The binding site on the iron-sulfur cluster assembly protein CyaY posed a problem of mixed chemistry. Its strands and bordering loops placed aromatic and small aliphatic side chains among amides, charges and backbone groups, so a binder had to cover nonpolar surface without stranding polar atoms. The starting design was a helical minibinder of 86 residues.

Target: MIGSKDLSTNSDERWYNSHVDTLLMLIEDRFDDLEEDIDVDGANGQLTLTFSDRSQMVISRQPVQQEIWVAAKSGGFHLKWHTDHWSCAVTGERFSALLNRILGEQAGLKFDVFNPEDGL

Starting design: SEERVEEIVKEFAQEMQKLYAVLGDSSEKEKVEIMKKGIRQFLKEIDLPELSEEGKKRILEEAEKLENEEQFRELVKLFEKLLKEN

The two are predicted to dock like this:
């Protein structure tokens, strides 16, 4: 069961696409509301954030594995859905915590932009 | 399936190129090092029954030799070849 895909059903694929679409829209909207100078580009079904030092964070889909992938200066991170949140097994971080950490590292933010109540 | 292999190869290549790009103005050496880290992480985290342990070792060995993007493109071809042999 673990690691096996349940990709034979349209409901799982439809759930993944709909959920991730909603999630990426939430993330993009949150950055649009920030006063900080972070450039957000939502082309091609992924988000690319560009920071003042020209470094980036990329948030993209991985539909074959039904995961979300994040690329940042600290590396690449795979997020899997676990009951009610997305988390990275390698680092032990839920998605909201991972995003806040990267923002601290690459944008110098001293506050959390995302929280667990966002569904992350 | 052959479609699954094609998508895995595409994800592999795209992820490493994105890691290369996210470093901004960093040196070529730093960009290559994050790609190597990304390759190690990809092989550790992704369920790849199509790739034998010998094939995985070969990819890791070639990754440690990387110095530039041209060599990365050759590594992608090797990765695809090894996935298709199973």
């Amino acid at each position: 069961m673990i690691g096996s895909k349940d990709l034979s059903t349209n409901s799982d694929e439809r759930w993944y696409n709909s959920h991730v679409d909603t999630l990426l829209m939430l993330i993009e909207d949150r950055f649009d509301d920030l006063e900080e100078d972070i450039d957000v580009d939502g082309a091609n079904g992924q988000l690319t954030l560009t920071f003042s030092d020209r470094s980036q964070m990329v948030i993209s889909r991985q539909p074959v594995q039904q995961e979300i992938w994040v690329a940042a200066k600290s590396g690449g991170f795979h997020l899997k859905w676990h009951t009610d949140h997305w988390s990275c097994a390698v680092t032990g971080e839920r998605f909201s915590a991972l995003l806040n950490r990267i923002l601290g590292e690459q944008a110098g933010l001293k506050f959390d932009v995302f929280n667990p109540e966002d569904g992350l | 399936s052959e479609e699954r292999v094609e998508e895995i190869v595409k994800e592999f290549a795209q992820e490493m190129q994105k890691l290369y790009a996210v470093l901004g103005d960093s040196s070529e050496k730093e960009k290559v090092e994050i790609m190597k880290k990304g390759i190690r992480q990809f092989l550790k985290e992704i369920d790849l029954p199509e790739l034998s342990e010998e094939g995985k070792k070969r990819i890791l060995e070639e990754a440690e030799k990387l110095e530039n993007e041209e060599q990365f493109r050759e590594l992608v071809k090797l990765f695809e070849k090894l996935l298709k042999e199973n």

All structures and outcomes here were computed, and none was tested experimentally. Each mutant was made from, and compared with, the current lead, initially the starting design.

## Mutant 1: E15L

E15, in the binder's first helix, hydrogen-bonded to target Q62 and W69 and packed against the latter. E15L was predicted to weaken binding. No reliable pose emerged, but leucine cannot form those side-chain bonds, which may explain the loss.

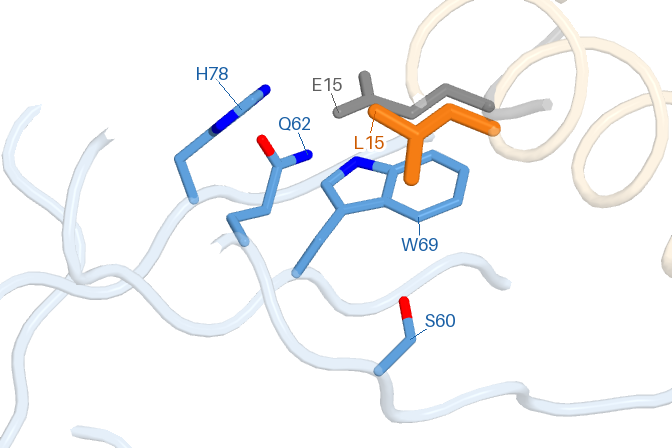
E15L near target Q62 and W69, with the old side chain gray, the new one orange and target residues blue. Each close-up shows one of several predicted models, with close polar atoms joined by dashes; only those that persist from model to model count as bonds in the text.

## Mutant 2: L19I and K37E

Binder L19 rested on target W69, A71 and G75, while K37, in the second helix, hydrogen-bonded to the backbone of target S74. Put simply, the pair was expected to make the binder stick far less tightly. Its placement was uncertain, and either the altered branching or the charge reversal could have been responsible.

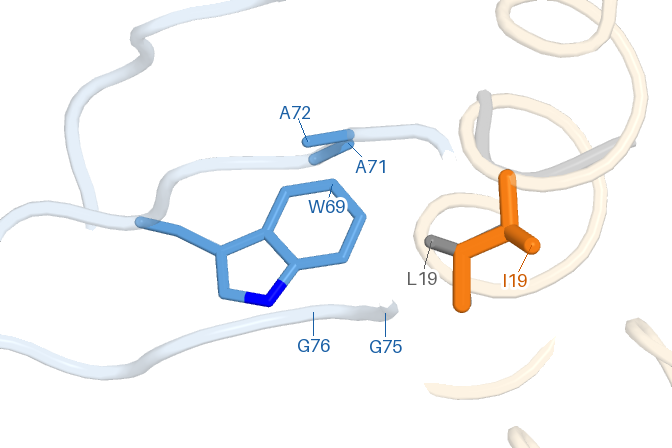
L19I near target W69, A71 and G75.

## Mutant 3: D47P

D47, in the loop after the second helix, only grazed target Q65. The D47P mutant was predicted to bind more tightly and became the current lead. Proline packed against Q65, and binder E11 gained contact with target P63. The ring may have stiffened the loop while supplying a small packing surface.

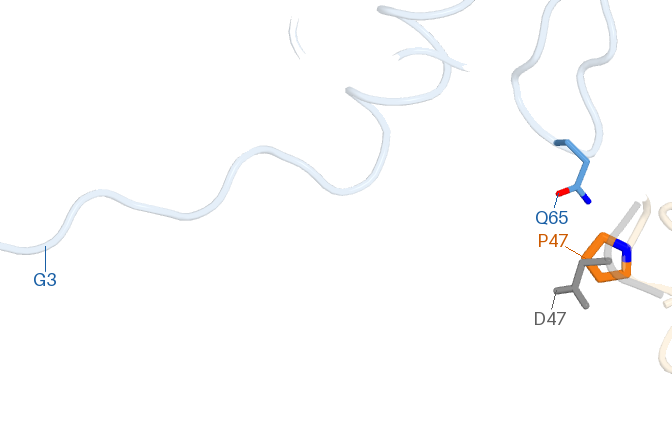
D47P near target Q65.

## Mutant 4: L19Q

This edit replaced the leucine lying against target W69, A71 and G75. After L19Q, the binder showed a large loss in predicted affinity. Glutamine still touched W69 and G75 and hydrogen-bonded to the G75 backbone, but packing on A71 disappeared, as did the contacts gained with D47P. In this setting, the new bond apparently could not repay the lost packing.

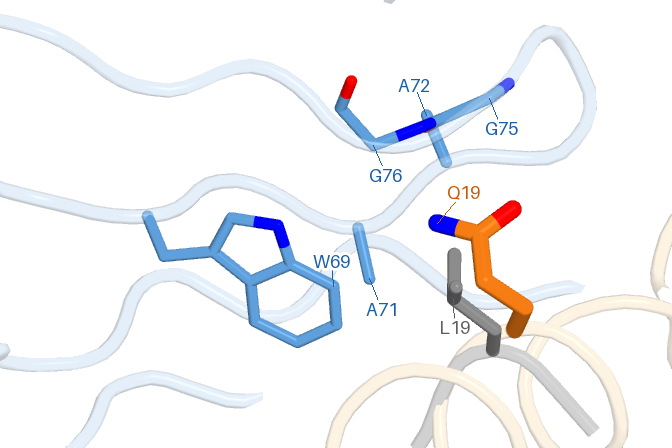
L19Q near target W69, A71 and G75.

## Mutant 5: E45Q

E45, in the second helix, lay at the fringe of target H78 and V90. E45Q gave a weaker binder in the prediction. Although glutamine packed on V90, binder I8 and E11 lost contacts with the target's Q62 to V64 stretch. The negative charge may have been useful beside H78.

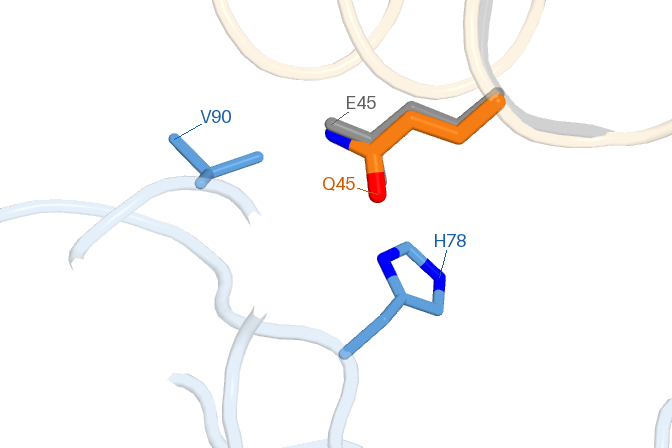
E45Q near target H78 and V90.

## Mutant 6: V22S

V22, in the first helix, packed against target Q56, A71 and A72 and shared a backbone hydrogen bond with Q56. V22S was computed to weaken binding. Serine kept that bond and added one to the A72 backbone, but no longer packed on Q56 or A71. Valine's nonpolar bulk was probably worth more than the extra bond.

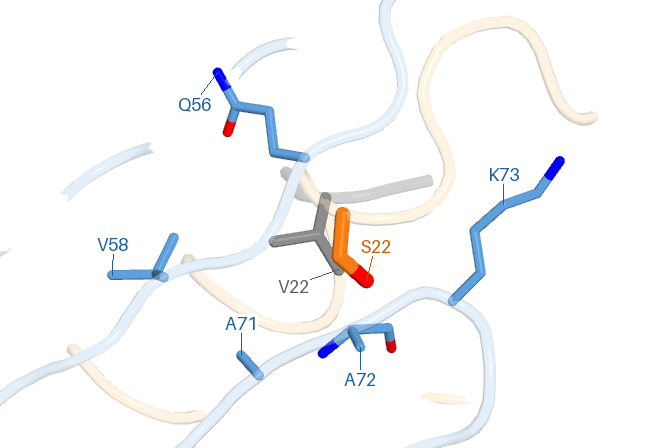
V22S near target Q56, A71 and A72.

## Mutant 7: I34L

I34, in the second helix, brushed target A72, K73 and G75. With I34L, the binder was expected to stick about as tightly as before. Leucine touched the same residues just as lightly, suggesting that neither isomer contributed much.

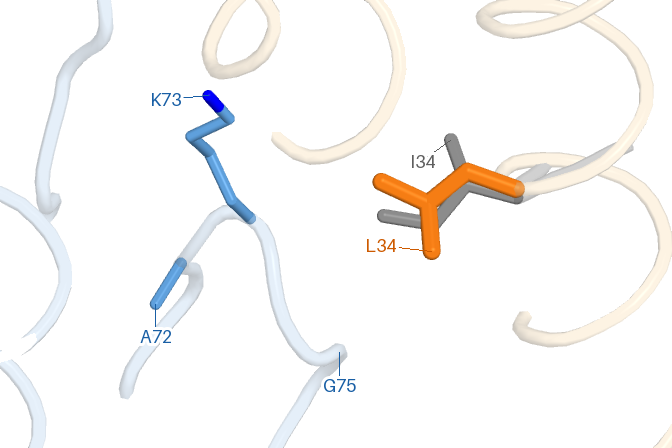
I34L near target A72, K73 and G75.

## Mutant 8: A21L

A21, in the first helix, made only glancing contact with target Q56. Taken alone, A21L was modelled as binding about as tightly as the current lead. Leucine came no closer to packing on Q56, so its added bulk seemingly went unused.

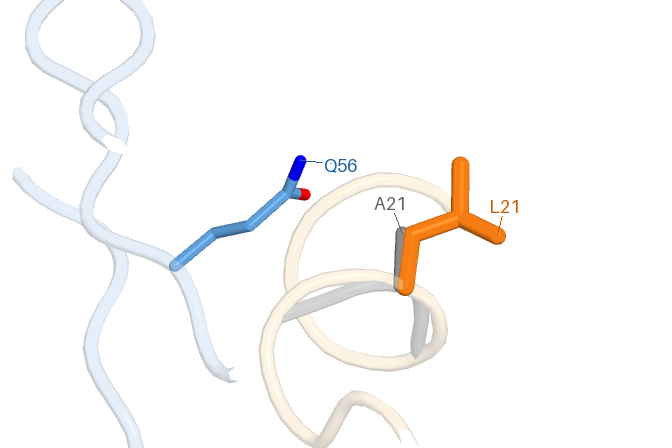
A21L near target Q56.

## Mutant 9: L19Q and I34H

Binder L19 covered target W69, A71 and G75, and I34 skirted A72, K73 and G75. The double mutant gained predicted affinity and became the current lead. H34 hydrogen-bonded to the target's A72 backbone and packed on K73, while Q19 made only light contacts. Binder Q41, F42 and E45 gained packing on target G76, W69 and H78, respectively.

Adding I34H thus reversed the outcome of L19Q alone, perhaps by seating the second helix differently. I34H was never tried alone, so whether Q19 helped remained unknown.

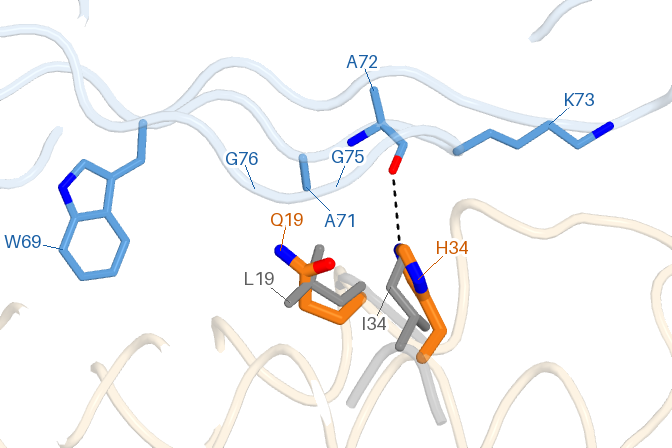
L19Q and I34H near target A71, A72, K73 and G75.

## Mutant 10: H34M and P47Q

Binder H34 engaged target A72 and K73, whereas P47 now had no stable contact. This mutant was predicted to be a weaker binder than the current lead. M34 lost the backbone bond, Q47 merely grazed target Q65, and binder Q41 stopped packing on target G76. Either the lost histidine contacts or a looser loop could have contributed.

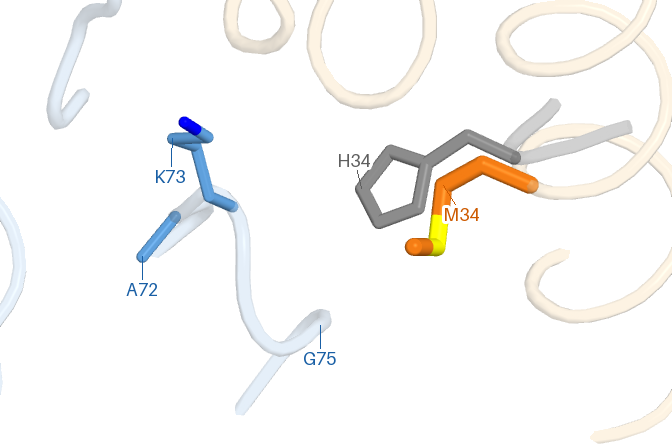
H34M near target A72, K73 and G75.

## Mutant 11: E11D and D25Y

Binder E11 lightly touched target Q62 and V64, and D25, in the loop after the first helix, formed a salt bridge with target R54. Together the edits were predicted to weaken binding greatly. No dependable pose was obtained. Loss of the salt bridge was a plausible cause, although the shorter side chain at position 11 could not be excluded.

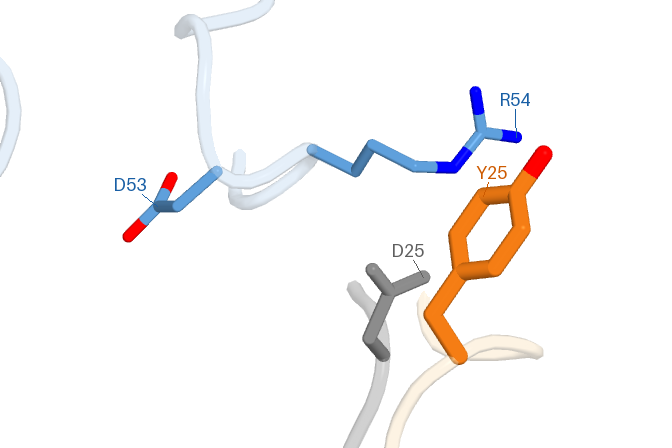
D25Y near target D53 and R54, with the mutant laid onto the earlier design's pose.

## Mutant 12: E11Q

E11, in the first helix, sat loosely beside target Q62 and V64. In short, E11Q was expected to make the binder stick more tightly, and the mutant became the current lead. Q11 hydrogen-bonded to target Q62 and Q65, and binder E7 gained packing on V64. An amide both donates and accepts hydrogen bonds, which probably suited these glutamines better than a carboxylate did.

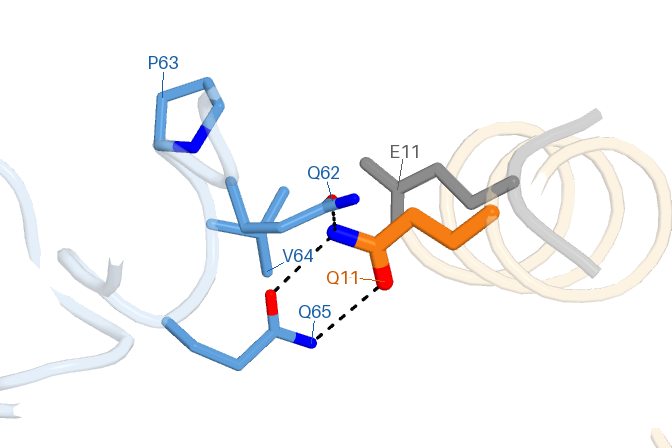
E11Q near target Q62, V64 and Q65.

## Mutant 13: E15D and L23E

In the first helix, E15 packed on target W69 and L23 on target K73. This mutant was computed to bind far less tightly than the current lead. D15 kept W69 and bonded to target Q62, but binder Q11 lost its bond to Q62, and binder F42 and I46 came off W69. E23 scarcely reached K73 despite their opposite charges. The lost packing likely mattered, though the edits could not be separated.

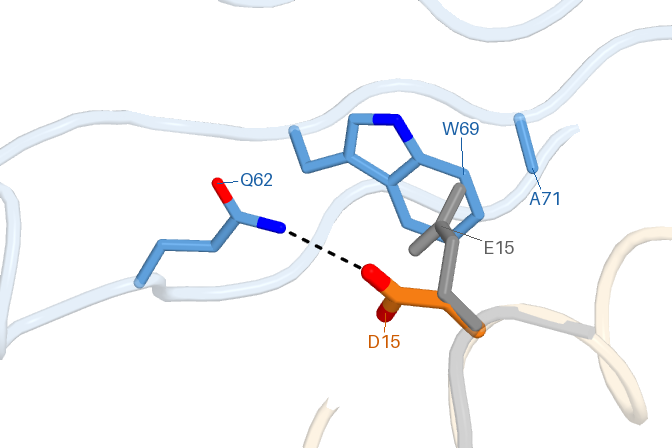
E15D near target Q62 and W69.

## Mutant 14: E7L and E15H

Binder E7 lay against target V64, and E15 against target W69. After both edits, predicted affinity was roughly level with the current lead. L7 and H15 kept the same partners, binder Q11 gained packing on V64 and W69, and binder K18 bonded to target Q46. These additions brought no evident benefit, for reasons the contacts did not reveal.

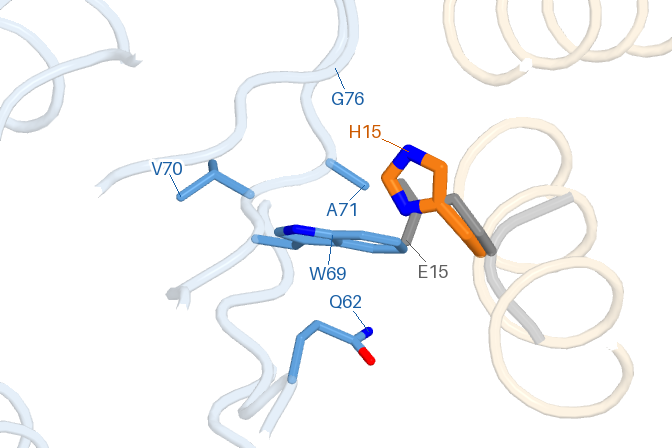
E15H near target W69 and A71.

## Mutant 15: E15H and K18N

Binder E15 packed on target W69, while K18, a turn further along, packed on target V58 and hydrogen-bonded to S60. The mutant was a stronger binder by prediction and became the current lead. H15 spanned W69 and A71, N18 bonded to target Q46 while retaining V58, and binder Q14 also engaged Q46. The shorter amide may have helped organize this polar cluster, but K18N was not tested without E15H.

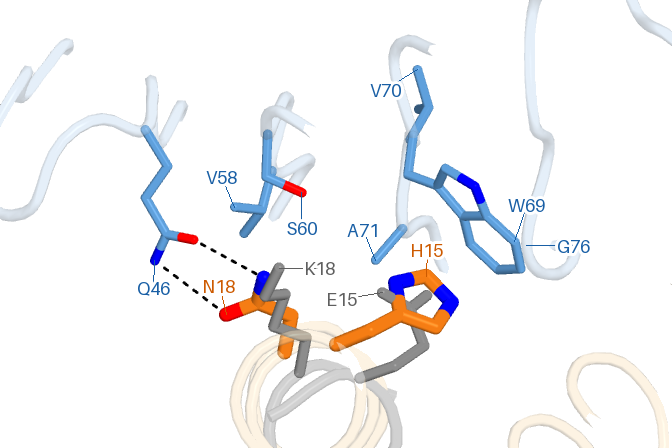
K18N and E15H near target Q46, V58, W69 and A71.

## Mutant 16: N18I and A63V

Binder N18 bonded to target Q46 and touched V58, whereas A63, in the third helix, had no lasting target contact. The pair was predicted to weaken binding sharply. I18 packed on V58 and W69 but lost the Q46 bond, and binder Q11 and Q14 lost packing. Disruption of the polar cluster seemed likely, although V63, still clear of the target, might have disturbed the fold.

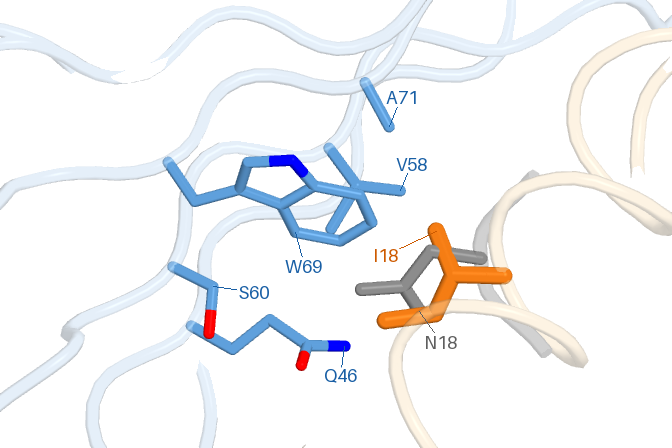
N18I near target Q46, V58 and W69.

## Mutant 17: H34L

Binder H34 bonded to the target's A72 backbone and rested on K73. H34L was expected to leave the binder sticking much as before, and H34 was retained. Leucine made only faint contacts, while binder Q19 gained a bond to the target's G76 backbone, possibly in compensation. The histidine's bond therefore appeared dispensable in this background.

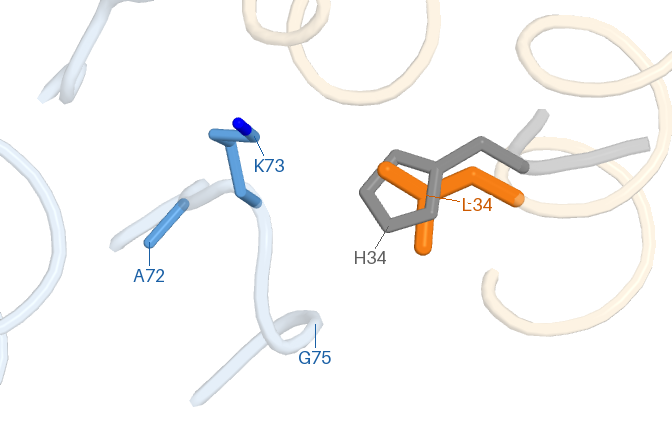
H34L near target A72, K73 and G75.

## Mutant 18: G24P and Q41I

G24, in the loop after the first helix, grazed target R54 and S55. Q41, in the second helix, packed on target G76 and bonded to its backbone. The mutant was modelled as binding less tightly than the current lead. P24 packed on R54 and I41 on W69 and G76, but the G76 bond vanished, and binder E45 and I46 lost contacts with target H78. Those losses may have outweighed the new packing, though neither edit was isolated.

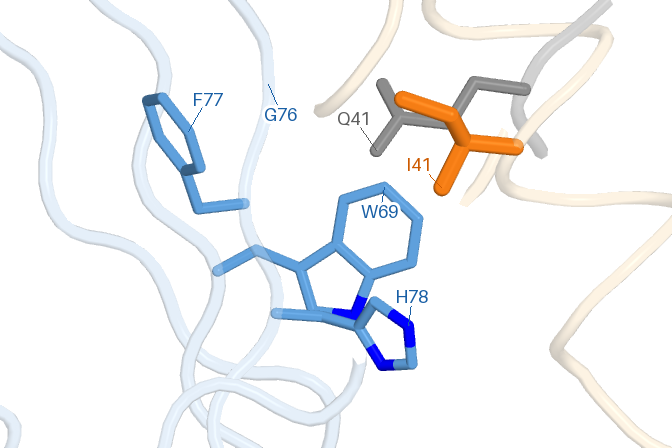
Q41I near target W69, G76 and H78.

## What the predictions favored

The best design overall was mutant 15, which carried E11Q, E15H, K18N, L19Q, I34H and D47P. It had a confidently modelled interface and was predicted to bind far better than the starting design.

Final design: SEERVEEIVKQFAQHMQNQYAVLGDSSEKEKVEHMKKGIRQFLKEIPLPELSEEGKKRILEEAEKLENEEQFRELVKLFEKLLKEN

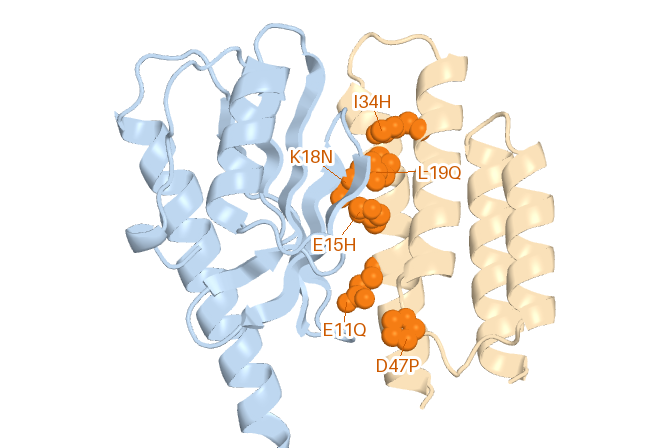
The final complex, with the target pale blue, the binder pale orange and side chains that differed from the start as orange spheres.

The predictions favored packing over the target's strands, bordered by polar partners. Binder H15, F42 and I46 covered target W69, while V22 supplied nonpolar bulk against A71 and A72, and L23 rested on K73. Amides suited the target's glutamines, with binder Q11 facing Q65, and Q14 and N18 facing Q46. Binder Q41 met the target's G76 backbone, and acidic D25 and E45 met R54 and H78. Proline was preferred to aspartate at binder position 47, and position 34 accepted histidine or leucine.

The predictions argued against leucine at binder position 15, serine at 22, glutamine at 45, and glutamine at 19 while 34 remained isoleucine. More tentatively, since the edits came in pairs, they disfavored hydrophobic replacements for N18, D25 and Q41, and a charge in place of L23.